# Mutating a nanobody against an S4 domain protein

The target is an S4 domain protein from Veillonellaceae.

Target sequence: MYIIQITGEYIQLDQLLKKEGLIQTGGETAIFLSEHKVSLNGIKVFEKRKKIRSGDALTIDETVYRIVGVNE

Starting nanobody, numbered sequentially rather than by an antibody scheme: EVQLVESGGGLVQPGRSLTLSCAASGFTFRDYLVGWYRQAPGKQRELVAAIEGSEAATIDSVRGRFTISRDNAKNSIYLQMNSLRPEDTALYYCARIADAYYSGGDDQYWGQGTQVTVSS

Predicted starting complex, target first:
């Protein structure tokens, strides 16, 4: 299990992928989604700017990332 | 009522170890991602470690030094802190972070904290 800390209410999928170094630019998100199995809370993700919130589980291929906020 | 009560903090020298404990009540403990946050003076509260089921993770700065564990029968969460450094000085909070079923309405809960001070 890996953890991604976010500081806002949410992060968009393209921003998260860039933040984690999985893509270099937001424009690469469509290609990334075509090449990888990506699901959010068990539901396949098609939307490049999908909002991802604290408590979510993002799965990329077989790796699970839990999204954790630092604000109340 | 959700309650989380931390203990085990103290003043220790660099290089020493401490074990933090947390007693949880008021929720179905086994069903939650739980963990430890810390807040140093003048800084934002940050996650230190989290555990869900048998899967654990720590932030990079404590990897290899801190180990999180849980005991579902005792509704307890533990943080083993080895090779302590002055920068680990902080108020440590036990937290209920998220449920395992992704049901939304994800209020985080944490206790009052236990102080860890690492000083020579």
């Amino acid at each position: 299990m890996y953890i991604i800390q976010i500081t806002g209410e949410y992060i968009q999928l393209d921003q998260l992928l860039k933040k984690e170094g999985l893509i270099q630019t937001g424009g690469e998100t469509a290609i990334f989604l075509s090449e990888h199995k990506v699901s959010l809370n068990g539901i396949k993700v098609f939307e490049k700017r999908k909002k991802i919130r604290s408590g979510d589980a993002l799965t990329i291929d077989e790796t699970v990332y839990r999204i954790v906020g630092v604000n109340e | 009522e959700v309650q989380l009560v931390e203990s085990g903090g103290g003043l220790v020298q660099p290089g020493r170890s401490l074990t933090l404990s947390c007693a949880a009540s008021g929720f179905t403990f086994r069903d939650y991602l739980v963990g430890w946050y810390r807040q140093a003076p003048g800084k934002q509260r940050e996650l230190v470690a989290a555990i869900e089921g048998s899967e654990a993770a720590t932030i990079d700065s404590v990897r290899g030094r801190f180990t999180i564990s849980r005991d579902n029968a005792k509704n307890s969460i533990y943080l083993q802190m080895n090779s302590l450094r002055p920068e680990d000085t902080a108020l440590y909070y036990c937290a209920r972070i998220a449920d395992a079923y992704y049901s939304g309405g994800d209020d985080q809960y944490w206790g009052q904290g236990t102080q860890v001070t690492v000083s020579s």

Every structure and effect described here is a computed prediction, not a measurement.

## Step 1: L33F, Y101I, Y102G, D106N

In a word, the prediction for these mutations is "better". The starting nanobody has no reliable pose, whereas this variant settles on the target. In CDR1, Phe33 lies against target Met1, Arg66 and Val68, whose aliphatic portions plausibly suit an aromatic ring. In CDR3, Ile101 meets target Ala57, Gly102 grazes target Asn41, and Asn106 makes a backbone hydrogen bond to target Asn71. No single mutation can claim the credit, and all carry forward into the incumbent, the best design so far.

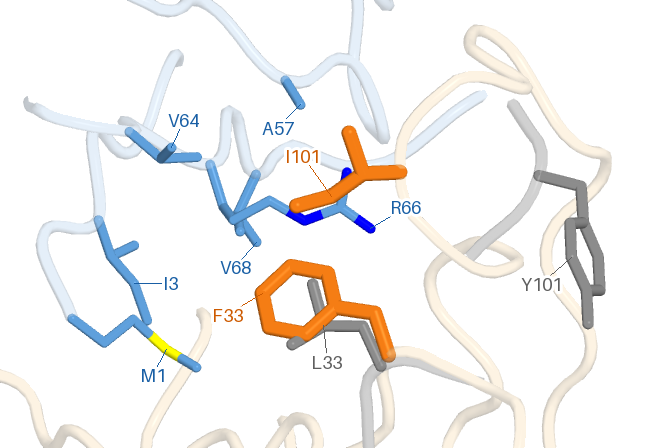
L33F and Y101I near target Met1, Ala57, Arg66 and Val68, with old side chains gray, new ones orange and target residues blue. These views use one predicted model apiece and draw its polar contacts as dashes; the text counts only contacts that most of the models share.

## Step 2: F33S, S103D, G105V

The computed verdict on this variant is detrimental. It cannot be placed reliably, and the incumbent stays. Binder Ser103 and Gly105 have no stable contacts to lose, so suspicion falls on replacing the Phe33 ring with a small, polar serine.

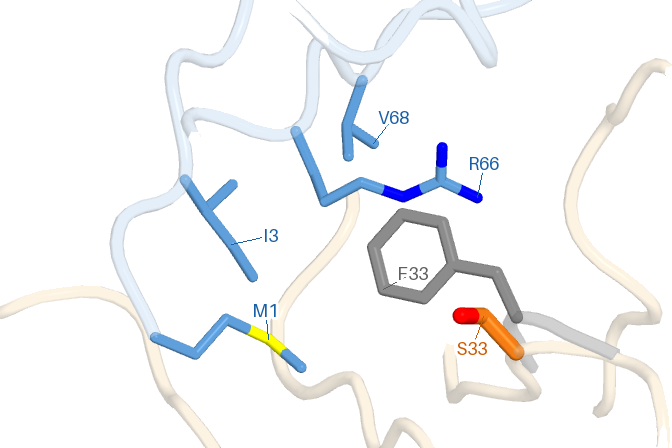
F33S laid onto the incumbent's pose, beside target Met1, Ile3, Arg66 and Val68.

## Step 3: E55S, A100P

This pair is expected to strengthen the complex, and it joins the incumbent. In CDR2, Ser55 touches target Met1 and hydrogen-bonds to its backbone, just as the glutamate does. In CDR3, Pro100 brushes target Arg66, where alanine has no lasting contact. Proline may stiffen the loop, but the contacts hardly explain the gain.

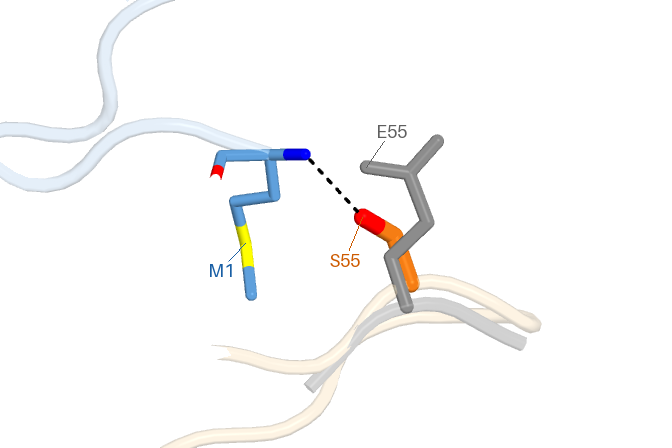
E55S beside target Met1.

## Step 4: T58Y, D99G

The modelled outcome is a binder likely looser than the incumbent, which stays. Binder position 58 makes no steady contact either way, and Gly99 keeps the backbone hydrogen bond to target Arg66. The losses lie elsewhere: binder Gln108 releases target Asn71, and framework Trp110 leaves target Val70. A more flexible CDR3 could be responsible.

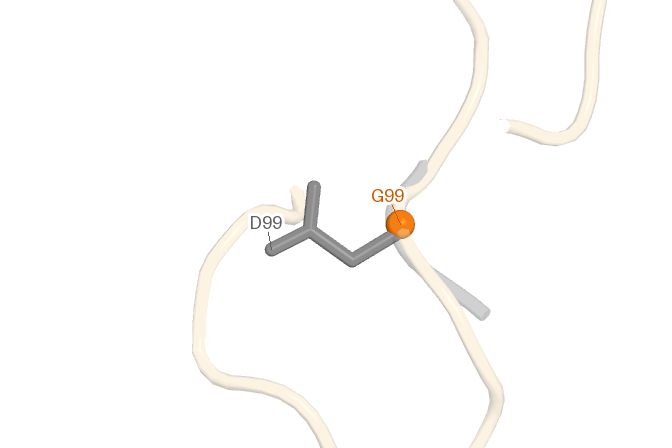
D99G, with no target residue close enough to draw.

## Step 5: A57P, Q108R

By the model's reckoning, this variant binds more weakly than the incumbent, so it is dropped. In CDR2, Pro57 keeps alanine's contact with target Ile3 and adds Met1. In CDR3, Arg108 retains hydrogen bonds to target Ser54 and Gly69 but trades Val70 and Asn71 for Glu72. Binder Trp110 also loses target Val70, and new packing elsewhere apparently fails to compensate.

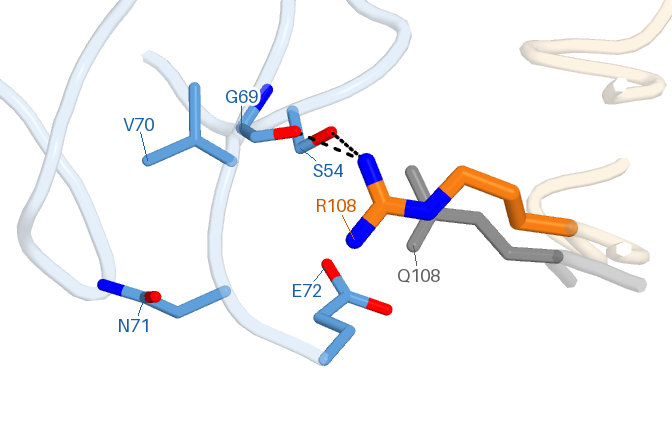
Q108R among target Ser54, Gly69, Val70, Asn71 and Glu72.

## Step 6: F33V, A56T, N106Q

Summed up briefly, the prediction is "far worse". No dependable pose remains, and the incumbent stands. Binder Ala56 only skims target Met1, so the other sites look more important. Valine has less reach than Phe33, and lengthening binder Asn106 may disturb its fit against target Gly55 and its backbone bond to target Asn71.

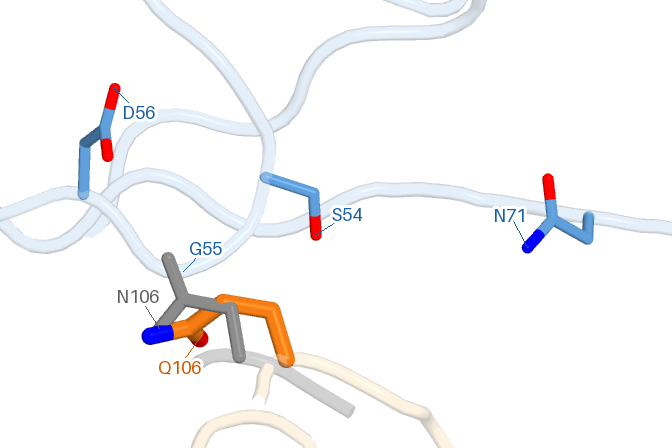
N106Q near target Ser54, Gly55, Asp56 and Asn71.

## Step 7: F33V, E52D

The predicted verdict is strongly detrimental, and neither mutation is kept. The pose again becomes uncertain. In the incumbent, CDR2 Glu52 forms a salt bridge with target Arg66, which binder Phe33 also touches. Aspartate keeps the charge but is one methylene shorter, so both mutations may loosen the hold on this arginine.

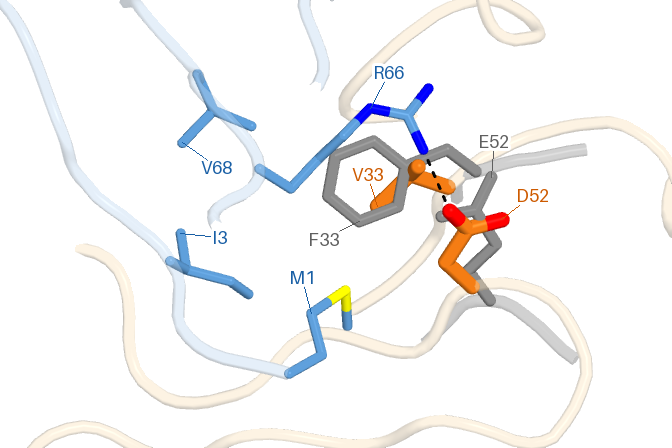
F33V and E52D near target Met1, Ile3, Arg66 and Val68.

## Step 8: A50V, Q108Y

Expect these mutations to weaken the complex, leaving the incumbent in place. In CDR2, Val50 rests against target Ile3, which alanine only grazes. Binder Tyr108, however, gives up glutamine's hydrogen bonds to target Ser54, Gly69 and Asn71, perhaps because a bulky ring cannot mimic the amide. In the framework, Tyr37 loses target Val68, and Leu47 exchanges its backbone bond to target Gln5 for packing.

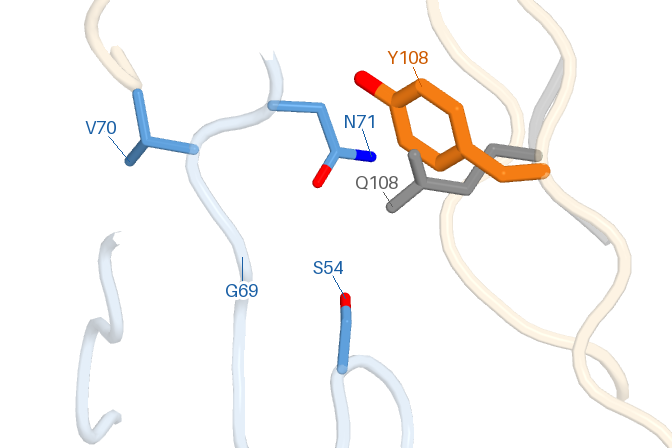
Q108Y near target Ser54, Gly69, Val70 and Asn71.

## Step 9: E52D, A98Q, N106H

The computed outcome is a binder likely much looser than the incumbent. It has no settled pose and is discarded. Binder Ala98 and Asn106 both sit against target Gly55, where larger side chains may crowd the backbone. Shortening binder Glu52 also puts the salt bridge at risk.

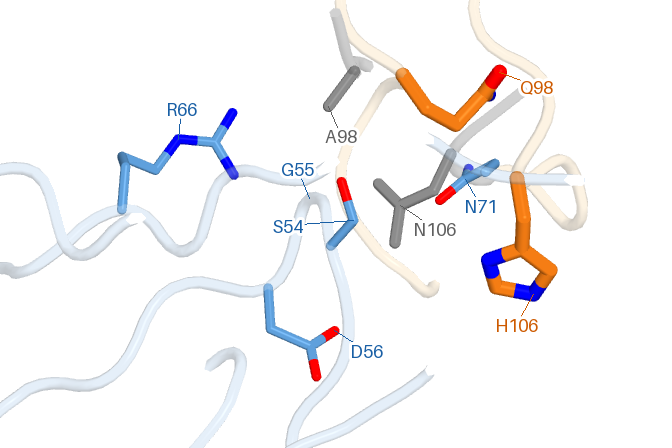
N106H and A98Q laid onto the incumbent's pose, near target Gly55, Asp56, Arg66 and Asn71.

## Step 10: I59S, A98Y, I101V

The model rates this variant a far weaker binder, so the incumbent remains. No convincing pose emerges. Ile59 in CDR2 has only a glancing contact with target Gln5 to lose, while valine trims binder Ile101, which lies on target Ala57 and Arg66. Fitting tyrosine into alanine's space beside target Gly55 may be the larger problem.

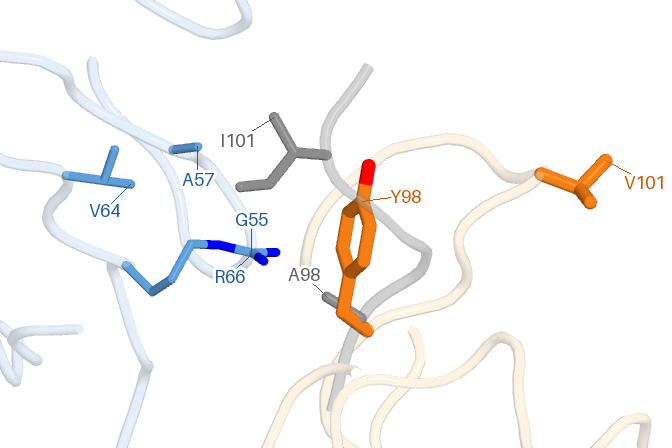
A98Y and I101V near target Gly55, Ala57, Val64 and Arg66.

## Step 11: E52W, A98T

"Far worse" sums up the prediction for this pair, which is set aside. The nanobody again lacks a trustworthy placement. Tryptophan cannot replace the charge that binder Glu52 offers target Arg66, and branched threonine may fit poorly against target Gly55. Either could account for the result.

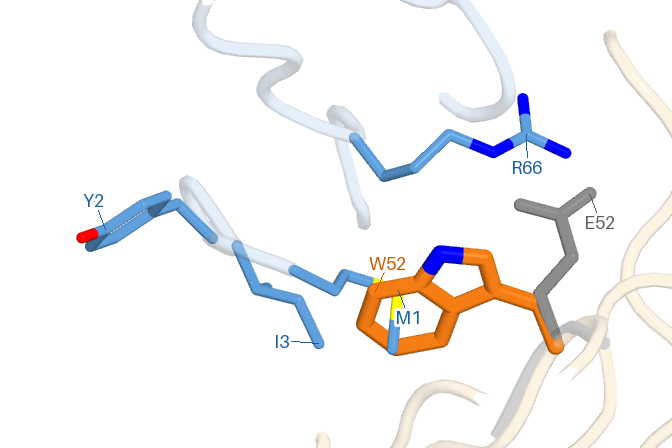
E52W laid onto the incumbent's pose, near target Met1, Tyr2, Ile3 and Arg66.

## Step 12: A56W, T58Y, D107T

The computed verdict is strongly beneficial, and this variant becomes the incumbent. In CDR2, Tyr58 gains a backbone hydrogen bond to target Gln5, and Trp56 brushes target Ile3 where alanine brushes Met1. Binder position 107 still has no steady contact.

Other contacts rearrange. Binder Phe33 moves from target Met1 to Ile3, framework Tyr37 leaves target Val68 and Val70 for Glu72, and framework Arg45 bonds backbone to backbone with that glutamate. The gain may reflect this broader reseating. T58Y also appears in the weaker variant of step 4, so it does not guarantee improvement.

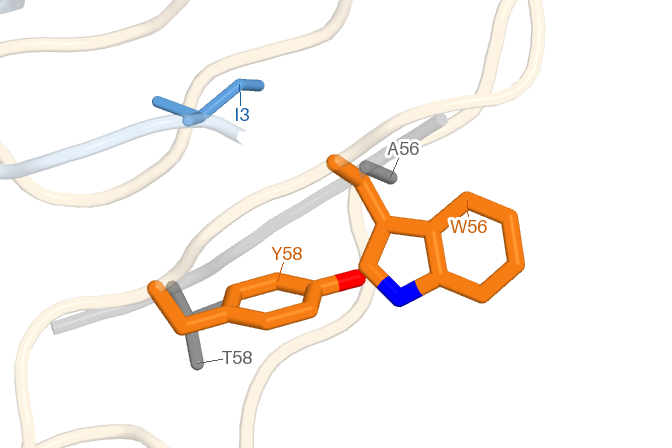
A56W and T58Y with target Ile3, the old binder laid onto the new pose.

## Step 13: A98G, G105S

These mutations are expected to strengthen the complex, and both carry forward. Binder Gly98 only skims target Gly55 and Arg66, while Ser105 picks up a faint contact with target Asn41.

Nearby, binder Gly104 gains a backbone-to-backbone hydrogen bond with target Asn41. Binder Ile101 trades target Arg66 for Val64, and binder Asn106 switches a hydrogen bond from target Gly55 to Asp56. Removing alanine's methyl group may let CDR3 settle differently, though the serine could contribute too.

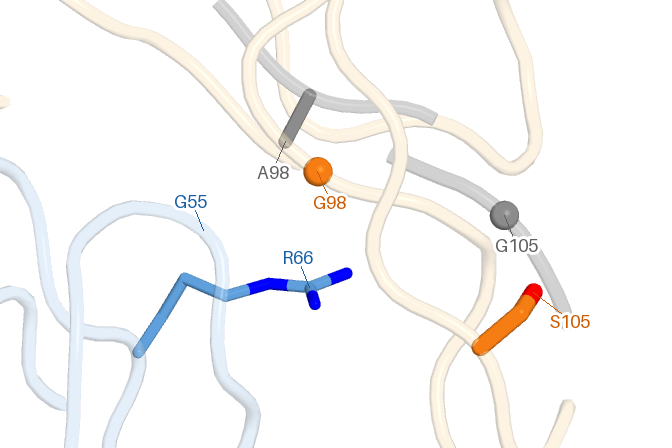
A98G and G105S with target Gly55 and Arg66.

## Step 14: Y58D, G104I

The predicted outcome is a binder likely far looser than the incumbent, which is retained. Binder Asp58 preserves the backbone bond to target Gln5, but Ile104 loses the one to target Asn41, possibly because it requires a conformation that favors glycine. Packing also disappears between binder Ser55 and target Met1, and between binder Ile101 and target Ala57.

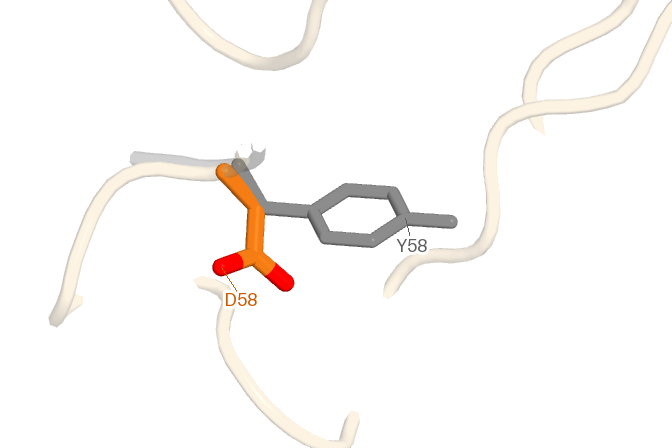
Y58D, with no target residue near enough to show.

## Step 15: D99E, Q108H

As the model sees it, this variant is a weaker binder, so it is not adopted. Binder Glu99 keeps the backbone bond to target Arg66. Binder Gln108 by now only grazes target Ser54 and Gly55, whereas histidine rests on that serine and hydrogen-bonds to its backbone. These contacts do not explain the decline.

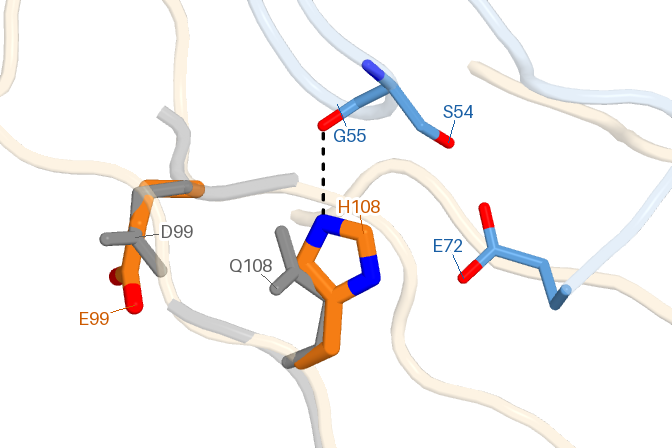
Q108H and D99E with target Ser54, Gly55 and Glu72.

## Step 16: F33A, Y58W, I97V, S103F

In short, the prediction is "much worse". The pose is unresolved, and the incumbent holds. Shrinking binder Phe33 and Ile97 removes hydrophobic bulk that covers target Val68, a plausible cause. Larger side chains also replace binder Tyr58 near target Gln5 and binder Ser103 near target Asn41, and their effects cannot be separated out.

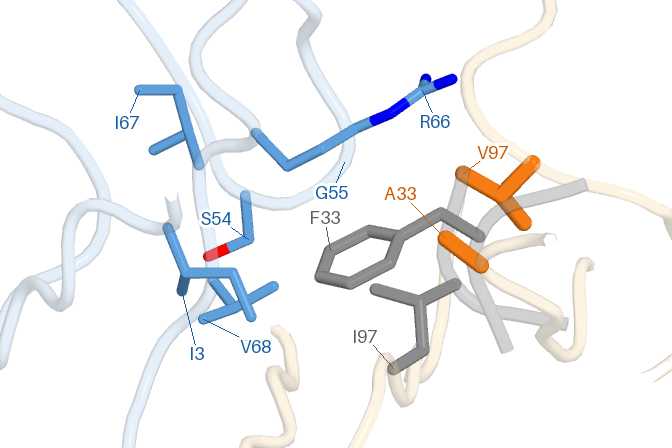
F33A and I97V near target Ile3, Gly55, Arg66 and Val68.

## Step 17: F33L, I101Y, S105D, N106G

The modelled verdict is strongly detrimental, and nothing carries forward. Restored to their starting identities, binder Leu33 touches target Met1 and Arg66 but misses Ile3 and Val68, while binder Tyr101 makes only glancing contacts. Binder Asp105 loses touch with target Asn41, and binder Gly106 forfeits the hydrogen bonds to target Ser54 and Asp56. The pose shifts, with framework Tyr37 and Arg45 releasing target Glu72.

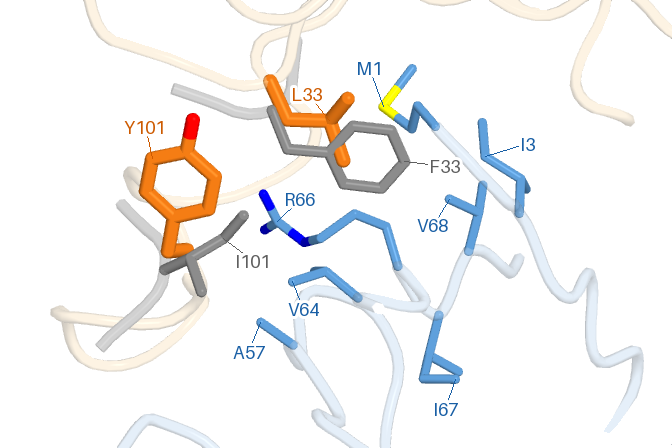
F33L and I101Y near target Ile3, Ala57, Val64, Arg66 and Val68.

## Step 18: F33L, S105D, N106G

This set is expected to weaken the complex greatly, so the incumbent is unchanged. Binder Leu33 again misses target Ile3 and Val68, binder Asp105 and Gly106 make no stable contact, and framework backbone bonds to target Val70 and Glu72 vanish. Because binder Ile101 is retained here, the other mutations of step 17 suffice for a large predicted loss.

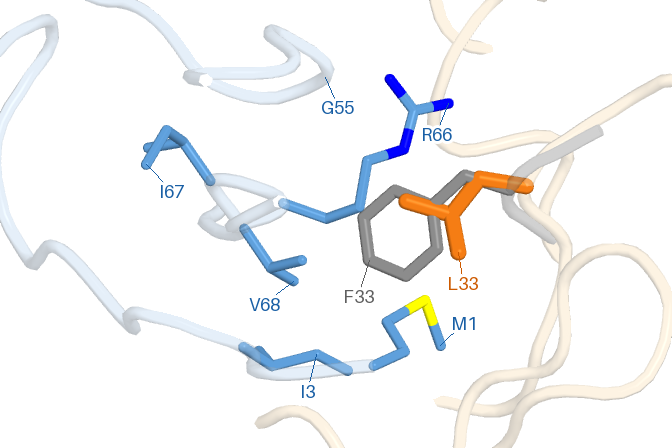
F33L near target Met1, Ile3, Arg66 and Val68.

## The resulting design

The best design overall comes from step 13 and is predicted to bind far better than the start. It carries L33F, E55S, A56W, T58Y, A98G, A100P, Y101I, Y102G, G105S, D106N and D107T.

Final sequence: EVQLVESGGGLVQPGRSLTLSCAASGFTFRDYFVGWYRQAPGKQRELVAAIEGSSWAYIDSVRGRFTISRDNAKNSIYLQMNSLRPEDTALYYCARIGDPIGSGSNTQYWGQGTQVTVSS

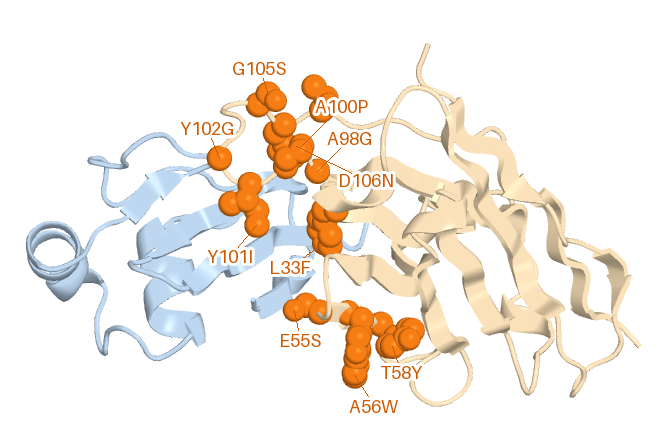
The final complex, with the target pale blue, the binder pale orange and side chains that differ from the start as orange spheres.

## What this target wants

Every step combines mutations, so preferences at single positions are inferences.

At the core, the predictions favor an aromatic Phe33 against target Ile3, Arg66 and Val68, with a long acidic side chain, Glu52, pairing with that arginine. Aliphatic binder residues extend the patch: Ile97 on target Val68, and Ile101 on target Ala57 and Val64.

In CDR3, they favor a very small residue at 98, glycine at 104 beside target Asn41, and the compact amide of Asn106 for target Ser54 and Asp56. In CDR2, Ser55 bonds to target Met1 and Tyr58 to target Gln5. The framework also contributes, with Tyr37, Arg45, Leu47 and Trp110 holding the target's C-terminal stretch.

The predictions argue against shrinking binder position 33, shortening or neutralizing Glu52, enlarging 98 or 104, and replacing Asn106. Variants that alter binder Asp99 or Gln108 also fare worse, even when they add contacts.